# Mutational analysis of a nanobody designed against a Chloroflexota nucleotidyltransferase domain-containing protein

The starting design is a 114-residue nanobody (VHH) that sits across a helix and a strand of its target, a nucleotidyltransferase domain-containing protein from Chloroflexota. All structures and mutational effects described here are computed, not measured.

Target sequence: MPNQTVQQAIQMMVERLVARFDPEQIILFGSQARESANPASDVDLLVIMPFSGSKRAKQLEMRVALRDITIPKDIILATPDEVTRRRDIVGTIIRPALREGKVLYARSPE

Starting nanobody: QVQLVETGGGLVQPGGSLRLSCTASGFTLRNYMMTWYRQAPGKQRELVAVISVDGGDTNYTDSVRGRFTISRDNTKNMVYLQMNSLKPEDTAVYYCNVFGGGSWGQGTQVTVSS

In silico complex, binder last:
């Protein structure tokens, strides 16, 4: 588990991402999802949502929205279809994120 | 306004049991990974138990493992903490929140003493 300062920053990011982008899920993965996290390690978030246009442009939009939260962070965007196609493919970021990550937020089904 | 409400605390003898409940207004608990925390007098608030969004995965701090059970009922938008085999060291104010904390409720006092 991340330390308290990092945990608070993660919650601030989750709240803002939910409010501004209405994602389907947000998953914490990488070293901050494990007990041995170094405070200097990046916070790795997988954000799952549909989007149109460039993935890089949308990821940049998210990073700009979070720029005042100064901890090192990496935002990975994937569509639900990409997640379905890649969840079992060794070597992708998505597979370990789904297997080892912690789901911080998931929109309720209708 | 987000407001979390913890209930179910009380005075109990060592070895006793209590069940805590967590509700919210202005906030949909079922969408988030939820956590019980506790704060003993003179100590920092500490994580006690976590439960995944769908309720399928739980984890506990070592001092409560095997004695406490976190659960949720997403149809009622509720989170629970069943506390068995209570010890004086469990005396604290207990709080529910999202992982990492947000706005804190007033908590519910659990006092374990003979």
């Amino acid at each position: 588990m991340p330390n308290q300062t990092v945990q608070q920053a993660i919650q601030m990011m989750v709240e803002r991402l939910v409010a501004r982008f209405d994602p389907e899920q947000i998953i914490l993965f990488g070293s901050q999802a494990r007990e041995s996290a170094n405070p200097a390690s990046d916070v790795d978030l997988l954000v799952i949502m549909p989007f149109s246009g460039s993935k890089r442009a949308k990821q940049l939009e998210m990073r700009v929205a979070l720029r005042d939260i100064t901890i090192p962070k990496d935002i990975i965007l994937a569509t639900p279809d990409e997640v379905t196609r890649r969840r079992d493919i060794v070597g992708t970021i998505i597979r370990p994120a789904l297997r080892e990550g912690k789901v911080l937020y998931a929109r309720s089904p209708e | 306004q987000v407001q979390l409400v913890e209930t179910g605390g009380g005075l109990v003898q060592p070895g006793g049991s209590l069940r805590l409940s967590c509700t919210a207004s202005g906030f949909t608990l079922r969408n988030y990974m939820m956590t019980w925390y506790r704060q003993a007098p003179g100590k920092q608030r500490e994580l006690v138990a976590v439960i995944s969004v769908d309720g399928g995965d739980t984890n506990y701090t070592d001092s409560v493992r095997g004695r406490f059970t976190i659960s949720r009922d997403n149809t009622k938008n509720m989170v629970y903490l069943q506390m068995n085999s209570l010890k004086p060291e469990d005396t604290a104010v207990y709080y529910c929140n999202v992982f990492g904390g947000g706005s804190w409720g007033q908590g519910t006092q659990v006092t374990v003493s003979s």

Numbering is sequential along each chain, not an antibody scheme. In the nanobody's CDR1, Asn31 and Met33 form backbone hydrogen bonds with target Ala106 and Leu104, and Tyr32 rests against target Tyr105. Val53 in CDR2 meets target Val103, while Val98 and Phe99 in CDR3 reach the helix at Gln11 and Gln7, respectively.

Mutated residues always belong to the nanobody and their contact partners to the target. Each variant is made from, and compared with, the incumbent, the best design up to that point.

## F99W + G101N

In CDR3, Phe99 lies against target Pro2, Gln7 and Leu104, and Gly101 grazes Gln11. The variant scores below the starting design, which remains the incumbent. Its binding mode is uncertain, so contacts cannot explain the loss.

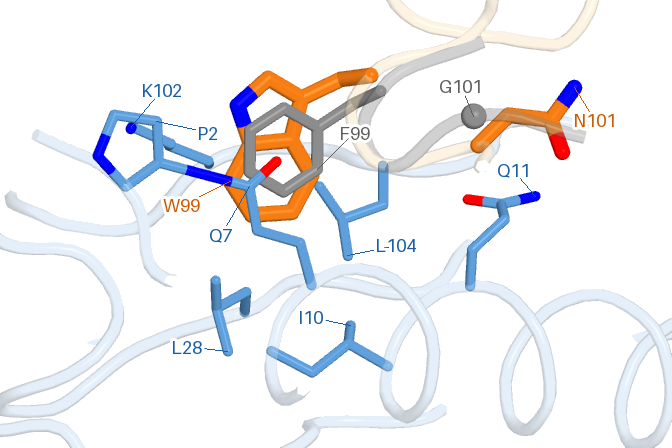
F99W + G101N near target Gln7, Ile10, Gln11 and Leu104, with old side chains gray, new ones orange and target residues blue. Here and below, any dashes link polar atoms that lie close in one sampled model; only those that persist from model to model count as bonds in the text.

## R30Y + N31T

Arg30 only brushes target Ser108, whereas Asn31 contacts Tyr105 through Arg107 and hydrogen-bonds to Ala106 and Ser108. The pair is predicted to be damaging. No reliable pose emerges; the shorter, branched threonine may be unable to reproduce asparagine's bonding to Ser108.

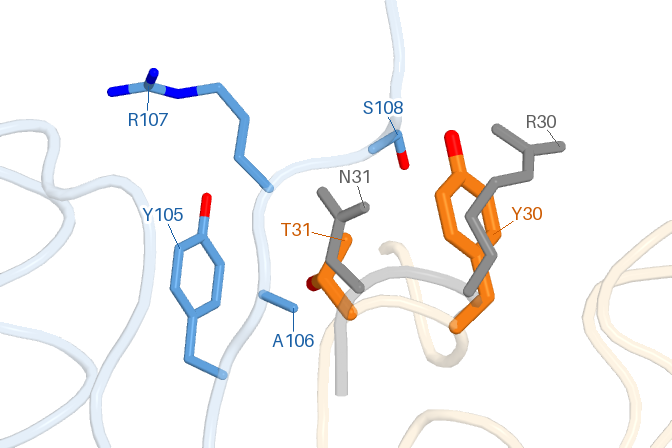
R30Y + N31T beside target Tyr105, Ala106, Arg107 and Ser108.

## Y32F + G100R

Tyr32 rests on target Tyr105, and Gly100 in CDR3 lightly contacts Gln7 and Gln8. The predicted effect is negative. The complex is too uncertain to distinguish removal of the tyrosine hydroxyl from introduction of a long, charged side chain beside the helix.

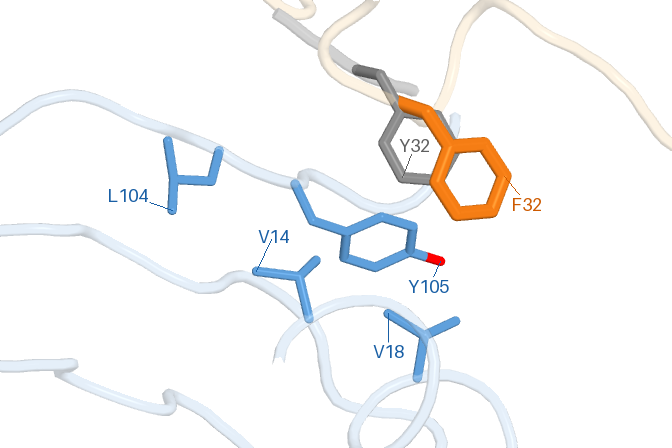
Y32F with target Val14, Val18, Leu104 and Tyr105.

## V98S + F99W + G101N

Val98 contacts target Gln11, Phe99 meets Pro2, Gln7 and Leu104, and Gly101 skims Gln11. This variant scores above the starting design and becomes the incumbent.

Ser98 makes a backbone hydrogen bond to Gln11, the larger Trp99 ring reaches Ile10 as well as Gln7 and Leu104, and Asn101 lies loosely near Gln11 and Glu15. Framework Tyr37 now touches and hydrogen-bonds to Gln7. Because F99W + G101N alone scores lower, V98S makes the difference in this background, perhaps by letting the loop settle against the helix.

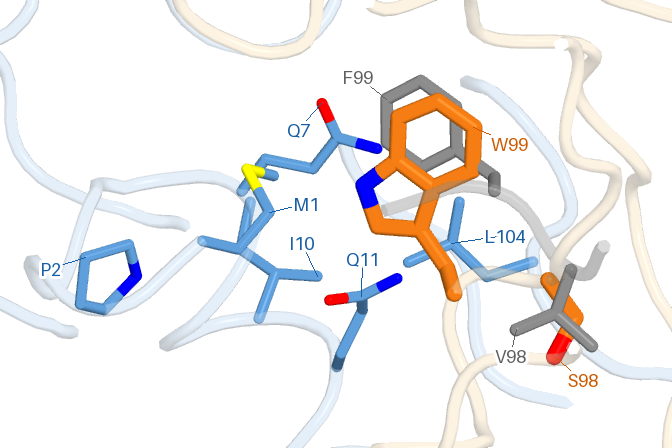
V98S + F99W near target Gln7, Ile10, Gln11 and Leu104.

## V53L + G102S

Val53 touches target Val103, and Gly102 in CDR3 makes only marginal contact with Glu15. The mutations are expected to enhance affinity substantially, and both are carried forward.

Leu53 spans Val103 and Ala106, extending the nonpolar contact along the strand. Ser102 rests on Met12 and hydrogen-bonds to Glu15 through both backbone and side chain, a hydroxyl being a good donor for a carboxylate. Either mutation could account for the gain.

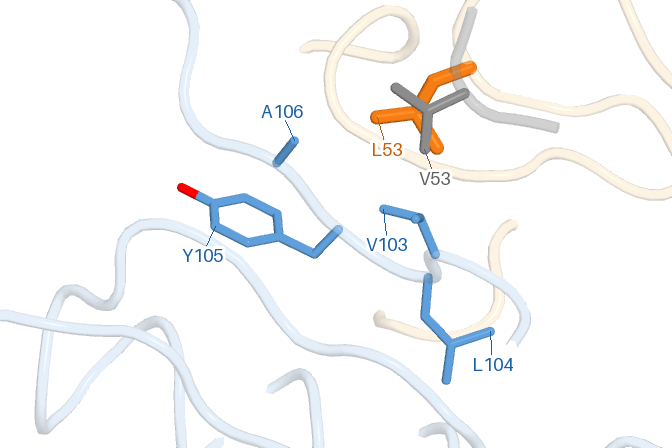
V53L beside the target strand from Val103 to Ala106.

## N31P + N101R + S102D

In the incumbent, Asn31 contacts target Tyr105 and bonds to Ala106 and Ser108, Asn101 has a backbone hydrogen bond to Gln11, and Ser102 engages Met12 and Glu15. The variant scores far below it.

Pro31 keeps the Ala106 backbone bond but loses Ser108. Arg101 trades the Gln11 bond for a salt bridge with Glu15, while Asp102 retains only Met12, plausibly because Glu15 repels it. New contacts from Asn97 to Gln11 and from Trp99 to Met1 do not compensate.

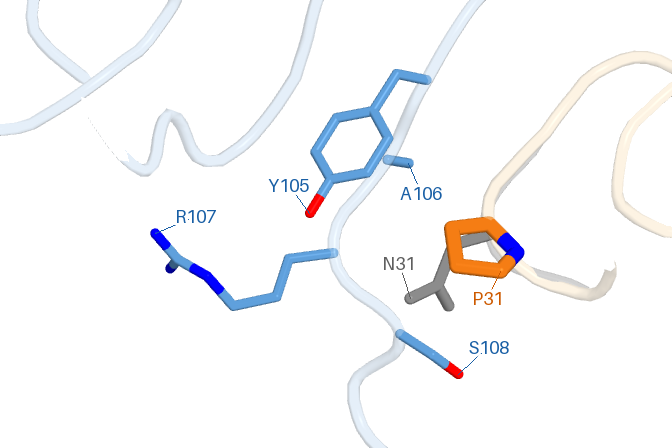
N31P with target Tyr105, Ala106, Arg107 and Ser108.

## Y32I + N59D

Tyr32 lies against target Tyr105, and Asn59 in CDR2 hydrogen-bonds to Glu35 in a target loop. A large reduction in affinity is predicted. The pose is unresolved, but both mutations are plausible causes: isoleucine lacks the aromatic face, and aspartate would bring negative charge next to a glutamate.

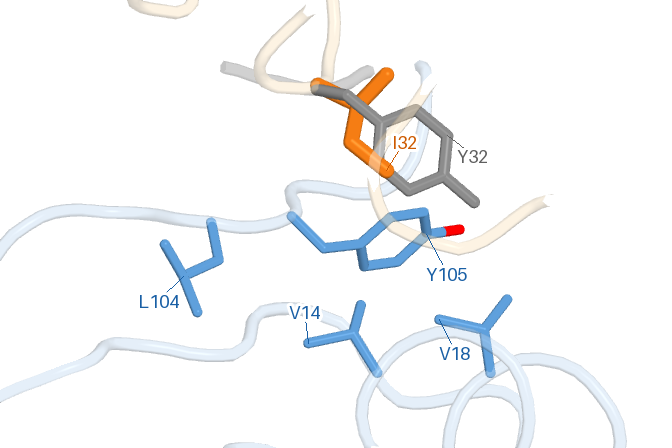
Y32I near target Val14, Val18, Leu104 and Tyr105.

## Y32I + G100F

Here the replacement of Tyr32, the partner of target Tyr105, accompanies a mutation at Gly100, which now skirts Gln11, Val14 and Glu15. The combination is predicted to be strongly damaging and yields no dependable complex. Beyond the missing ring at position 32, phenylalanine may be too bulky where glycine approaches the helix.

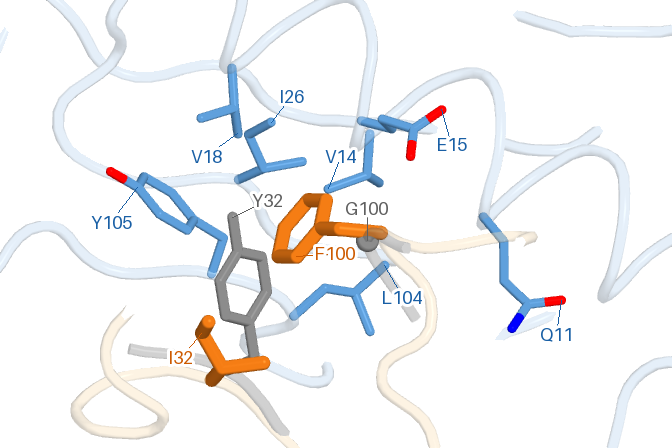
Y32I + G100F superposed on the earlier design's pose, with target Gln11, Val14, Glu15 and Tyr105.

## N97K + N101E

Asn97 in CDR3 grazes target Gln11, to which Asn101 makes a backbone hydrogen bond. The predicted effect is strongly negative.

Lys97 forms a salt bridge with Glu15 and Trp99 picks up Gln11, but Glu101 keeps only a faint contact with the like-charged Glu15. Elsewhere, Met33 leaves target Lys102, Tyr37 stops resting on Gln7, and Asn59 loses its bond to Glu35. The new charges appear to shift the nanobody at the expense of the wider interface.

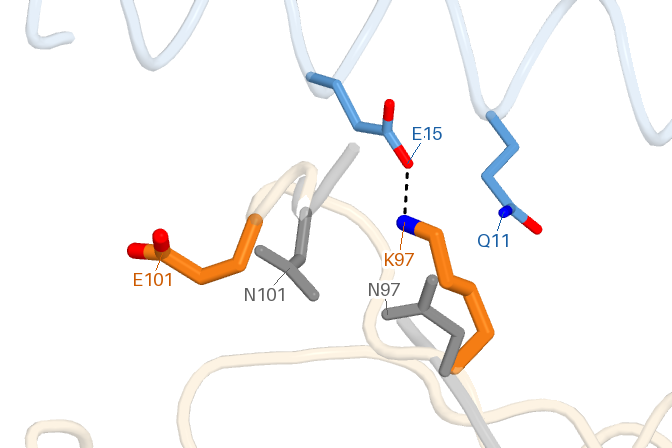
N97K + N101E near target Gln11 and Glu15, with the previous binder superposed on the new pose.

## Y32V + S102G

Tyr32 contacts target Tyr105 on the strand, while Ser102 engages Met12 and Glu15 on the helix. The variant scores far below the incumbent and cannot be placed with confidence. Removing an aromatic ring and a hydroxyl probably weakens both sides of the interface at once.

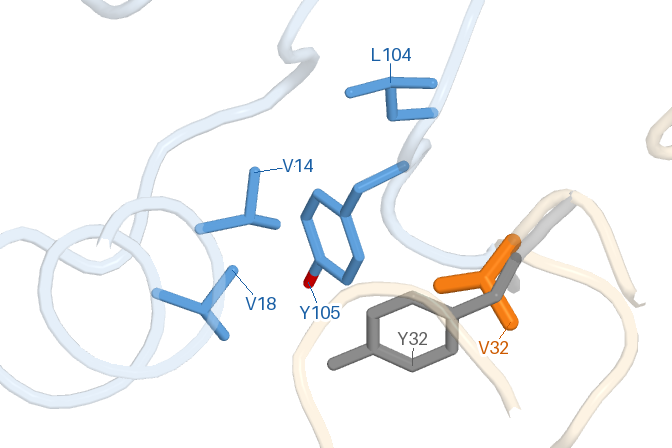
Y32V superposed on the earlier design's pose, near target Val14, Val18, Leu104 and Tyr105.

## Y32F + S98P

Tyr32 sits against target Tyr105, and Ser98 makes a backbone hydrogen bond to Gln11. These mutations are expected to reduce affinity sharply.

Phe32 preserves the Tyr105 contact, but Pro98 scarcely reaches Gln11, and Asn101 also loses its bond to that residue. Proline, which restricts the backbone and has no amide hydrogen, is the likelier cause, although the missing tyrosine hydroxyl may contribute.

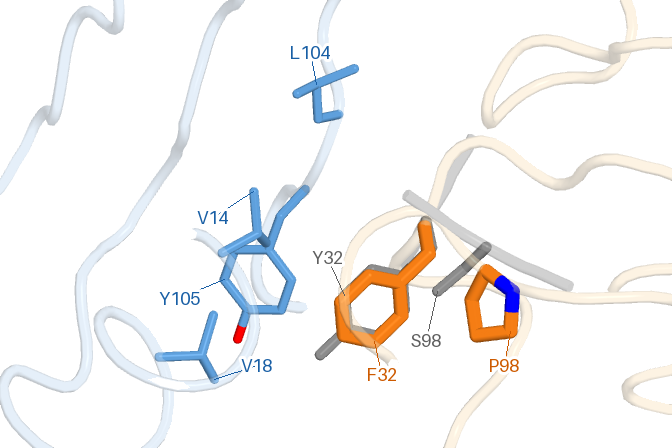
Y32F + S98P with target Val14, Val18, Leu104 and Tyr105.

## N31D + L53V + S102G

Asn31 bonds to target Ala106 and Ser108, Leu53 covers Val103 and Ala106, and Ser102 meets Met12 and Glu15; the latter two return to their starting identities. The predicted effect is large and negative.

Asp31 retains asparagine's contacts and adds Arg107 and the Ser108 backbone. Val53, however, loses Ala106, Gly102 keeps only the backbone bond to Glu15, and Asn101 releases Gln11. The reversions probably explain the decline, consistent with the earlier gain from V53L + G102S.

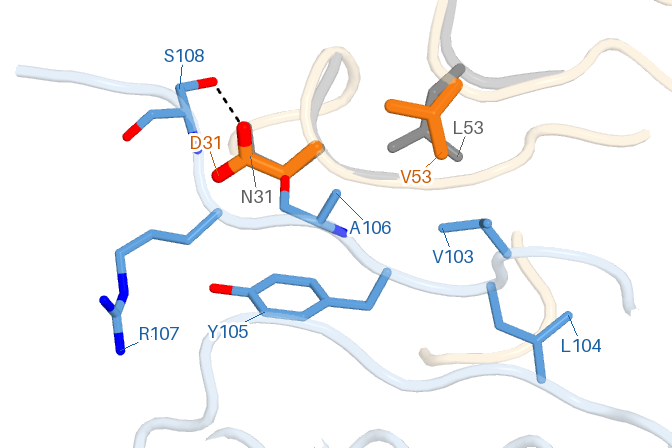
N31D + L53V along target residues Val103 to Ser108.

## W99A + N101G

Trp99 lies against target Pro2, Gln7, Ile10 and Leu104, and Asn101 bonds through backbone to Gln11. The pair is predicted to be highly damaging, with no well-defined pose. Alanine's methyl group is probably too small to bridge helix and strand as the indole does, and glycine may loosen the loop.

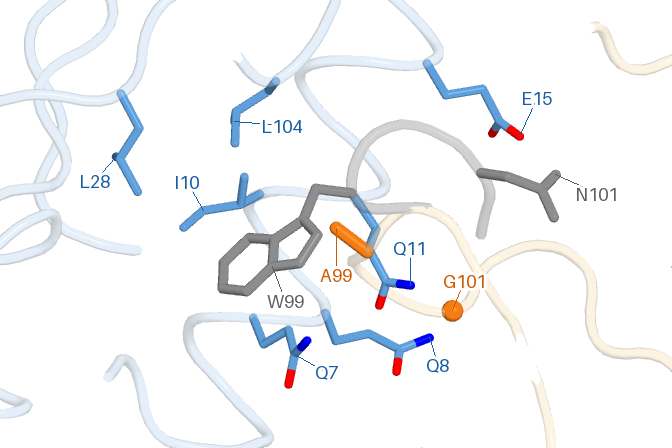
W99A + N101G superposed on the earlier design's pose, near target Gln7, Ile10, Gln11 and Leu104.

## N31V + G100D

Asn31 hydrogen-bonds to target Ala106 and Ser108, while Gly100 passes close to Gln11, Val14 and Glu15. Affinity is expected to fall steeply. The modelled placement is unreliable, but valine has no polar side chain to offer Ser108, and aspartate could be repelled by Glu15.

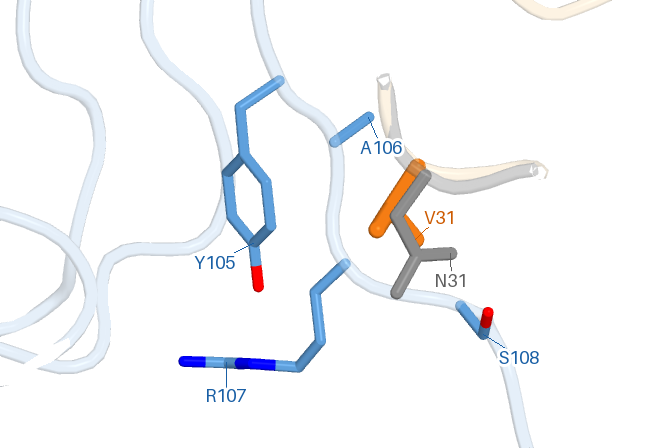
N31V superposed on the earlier design's pose, beside target Tyr105 to Ser108.

## R30V + Y32R + S102G

Arg30 brushes target Ser108, Tyr32 rests on Tyr105, and Ser102 engages Met12 and Glu15. This variant scores far below the incumbent, and its binding mode is undetermined. Like Y32V + S102G, it lacks both the ring at position 32 and the hydroxyl at 102, so it says little about R30V.

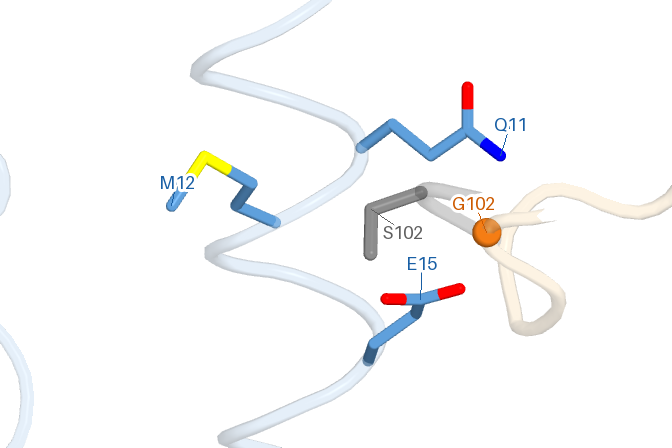
S102G with target Gln11, Met12 and Glu15.

## R30G + S102T

Arg30 has only a glancing contact with target Ser108, whereas Ser102 touches Met12 and hydrogen-bonds to Glu15. The pair is predicted to be advantageous, and the variant becomes the incumbent.

Gly30 makes no persistent target contact. Thr102 preserves the bonds to Glu15 and fits against Gln11, Met12 and Glu15. Its added methyl group plausibly improves packing while the hydroxyl keeps its role, though an effect of R30G cannot be excluded.

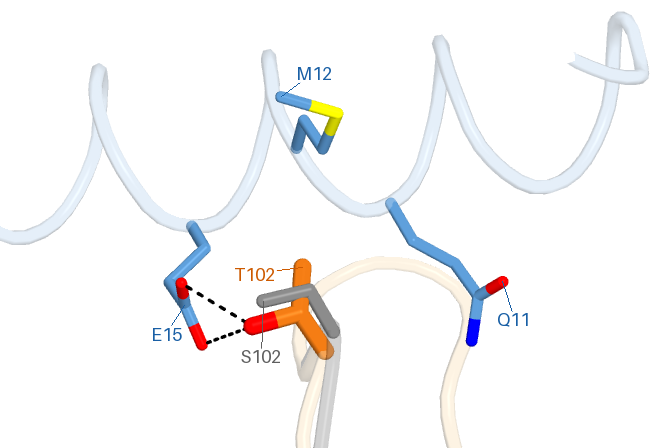
S102T with target Gln11, Met12 and Glu15.

## T28K + S98H

Thr28 in CDR1 has no stable target contact, and Ser98 makes a backbone hydrogen bond to target Gln11. The variant scores far below the incumbent.

Lys28 just reaches Ser108, while His98 loses the hydrogen bond and only skims Gln11. Together with the valine and proline variants, this suggests that the loop sits best with a small, polar residue at position 98, although T28K may share responsibility.

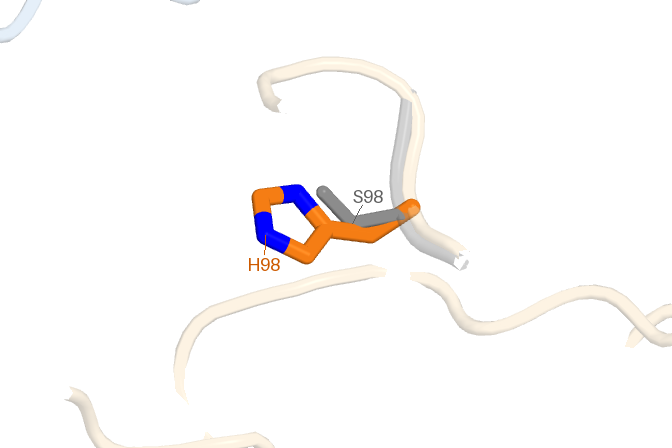
S98H, with no target residue close enough to be drawn.

## N59Q + G100E

Asn59 hydrogen-bonds to target Glu35, and Gly100 lightly contacts Gln11, Val14 and Glu15. The mutations are expected to reduce affinity markedly, and no trustworthy pose results. Glutamine's extra length may misplace the amide, while glutamate would add both bulk and negative charge near Glu15.

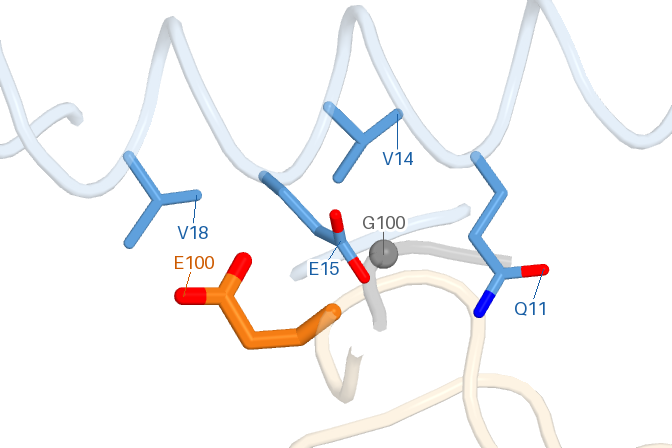
G100E near target Gln11, Val14, Glu15 and Val18.

## T28S + L53T

Thr28 makes no lasting contact with the target, while Leu53 lies across target Val103 and Ala106. The predicted effect is strongly negative.

Ser28 remains unengaged, but the nanobody adopts a different pose, in which Thr53 hydrogen-bonds to Glu15 on the helix. Replacing leucine with a smaller, polar residue probably weakens the strand contact that helps hold the earlier orientation.

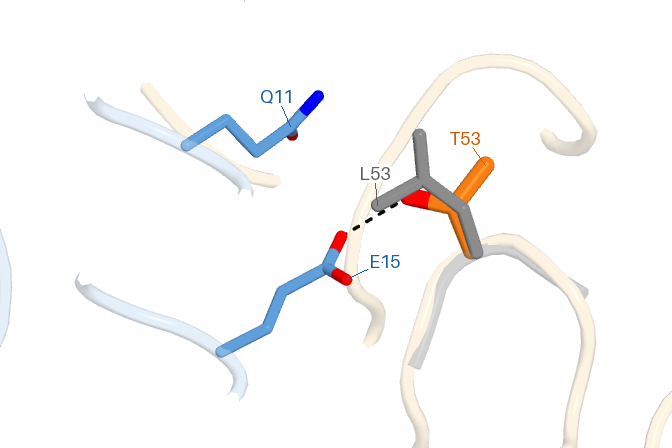
L53T near target Gln11 and Glu15, with the previous binder superposed on the new pose.

## Final design

The best design is the R30G + S102T variant, which differs from the start by R30G + V53L + V98S + F99W + G101N + G102T. It scores far above the starting design, and its interface is predicted with confidence.

Final nanobody: QVQLVETGGGLVQPGGSLRLSCTASGFTLGNYMMTWYRQAPGKQRELVAVISLDGGDTNYTDSVRGRFTISRDNTKNMVYLQMNSLKPEDTAVYYCNSWGNTSWGQGTQVTVSS

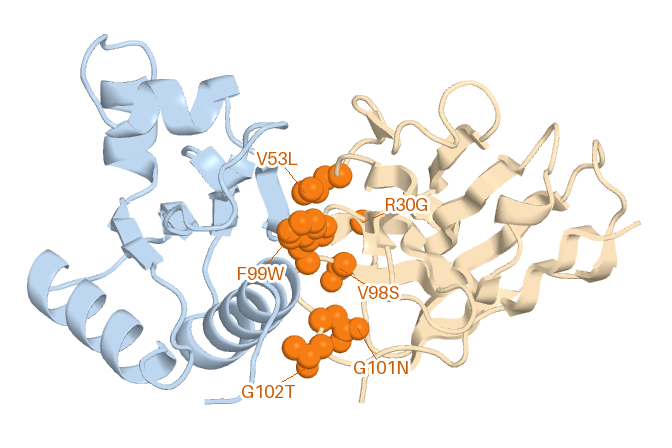
The whole final complex, with the target pale blue, the nanobody pale orange and side chains that differ from the start as orange spheres.

## What the predictions favor for this target

Along the target strand, the predictions favor backbone pairing of nanobody Asn31 and Met33 with Ala106 and Leu104, a polar side chain at 31 for Ser108, tyrosine at 32 against Tyr105, and leucine at 53 over Val103 and Ala106. Nanobody Asn59 supplies a neutral hydrogen bond donor for target Glu35.

On the target helix, they favor a large aromatic at nanobody position 99, where tryptophan links Gln7 and Ile10 to Leu104 and framework Tyr37 also engages Gln7. Ser98 and Asn101 support backbone bonds to Gln11, glycine suits position 100, and a small hydroxyl residue at 102, threonine in the best design, meets Met12 and Glu15.

Variants score lower when they place acidic residues near target Glu15 or Glu35, put a side chain at position 100, use proline or histidine at 98, or shrink the side chains at 32, 53 or 99. New salt bridges to Glu15 do not offset lost contacts elsewhere. Because every variant combines mutations, these preferences are inferences from the modelled series.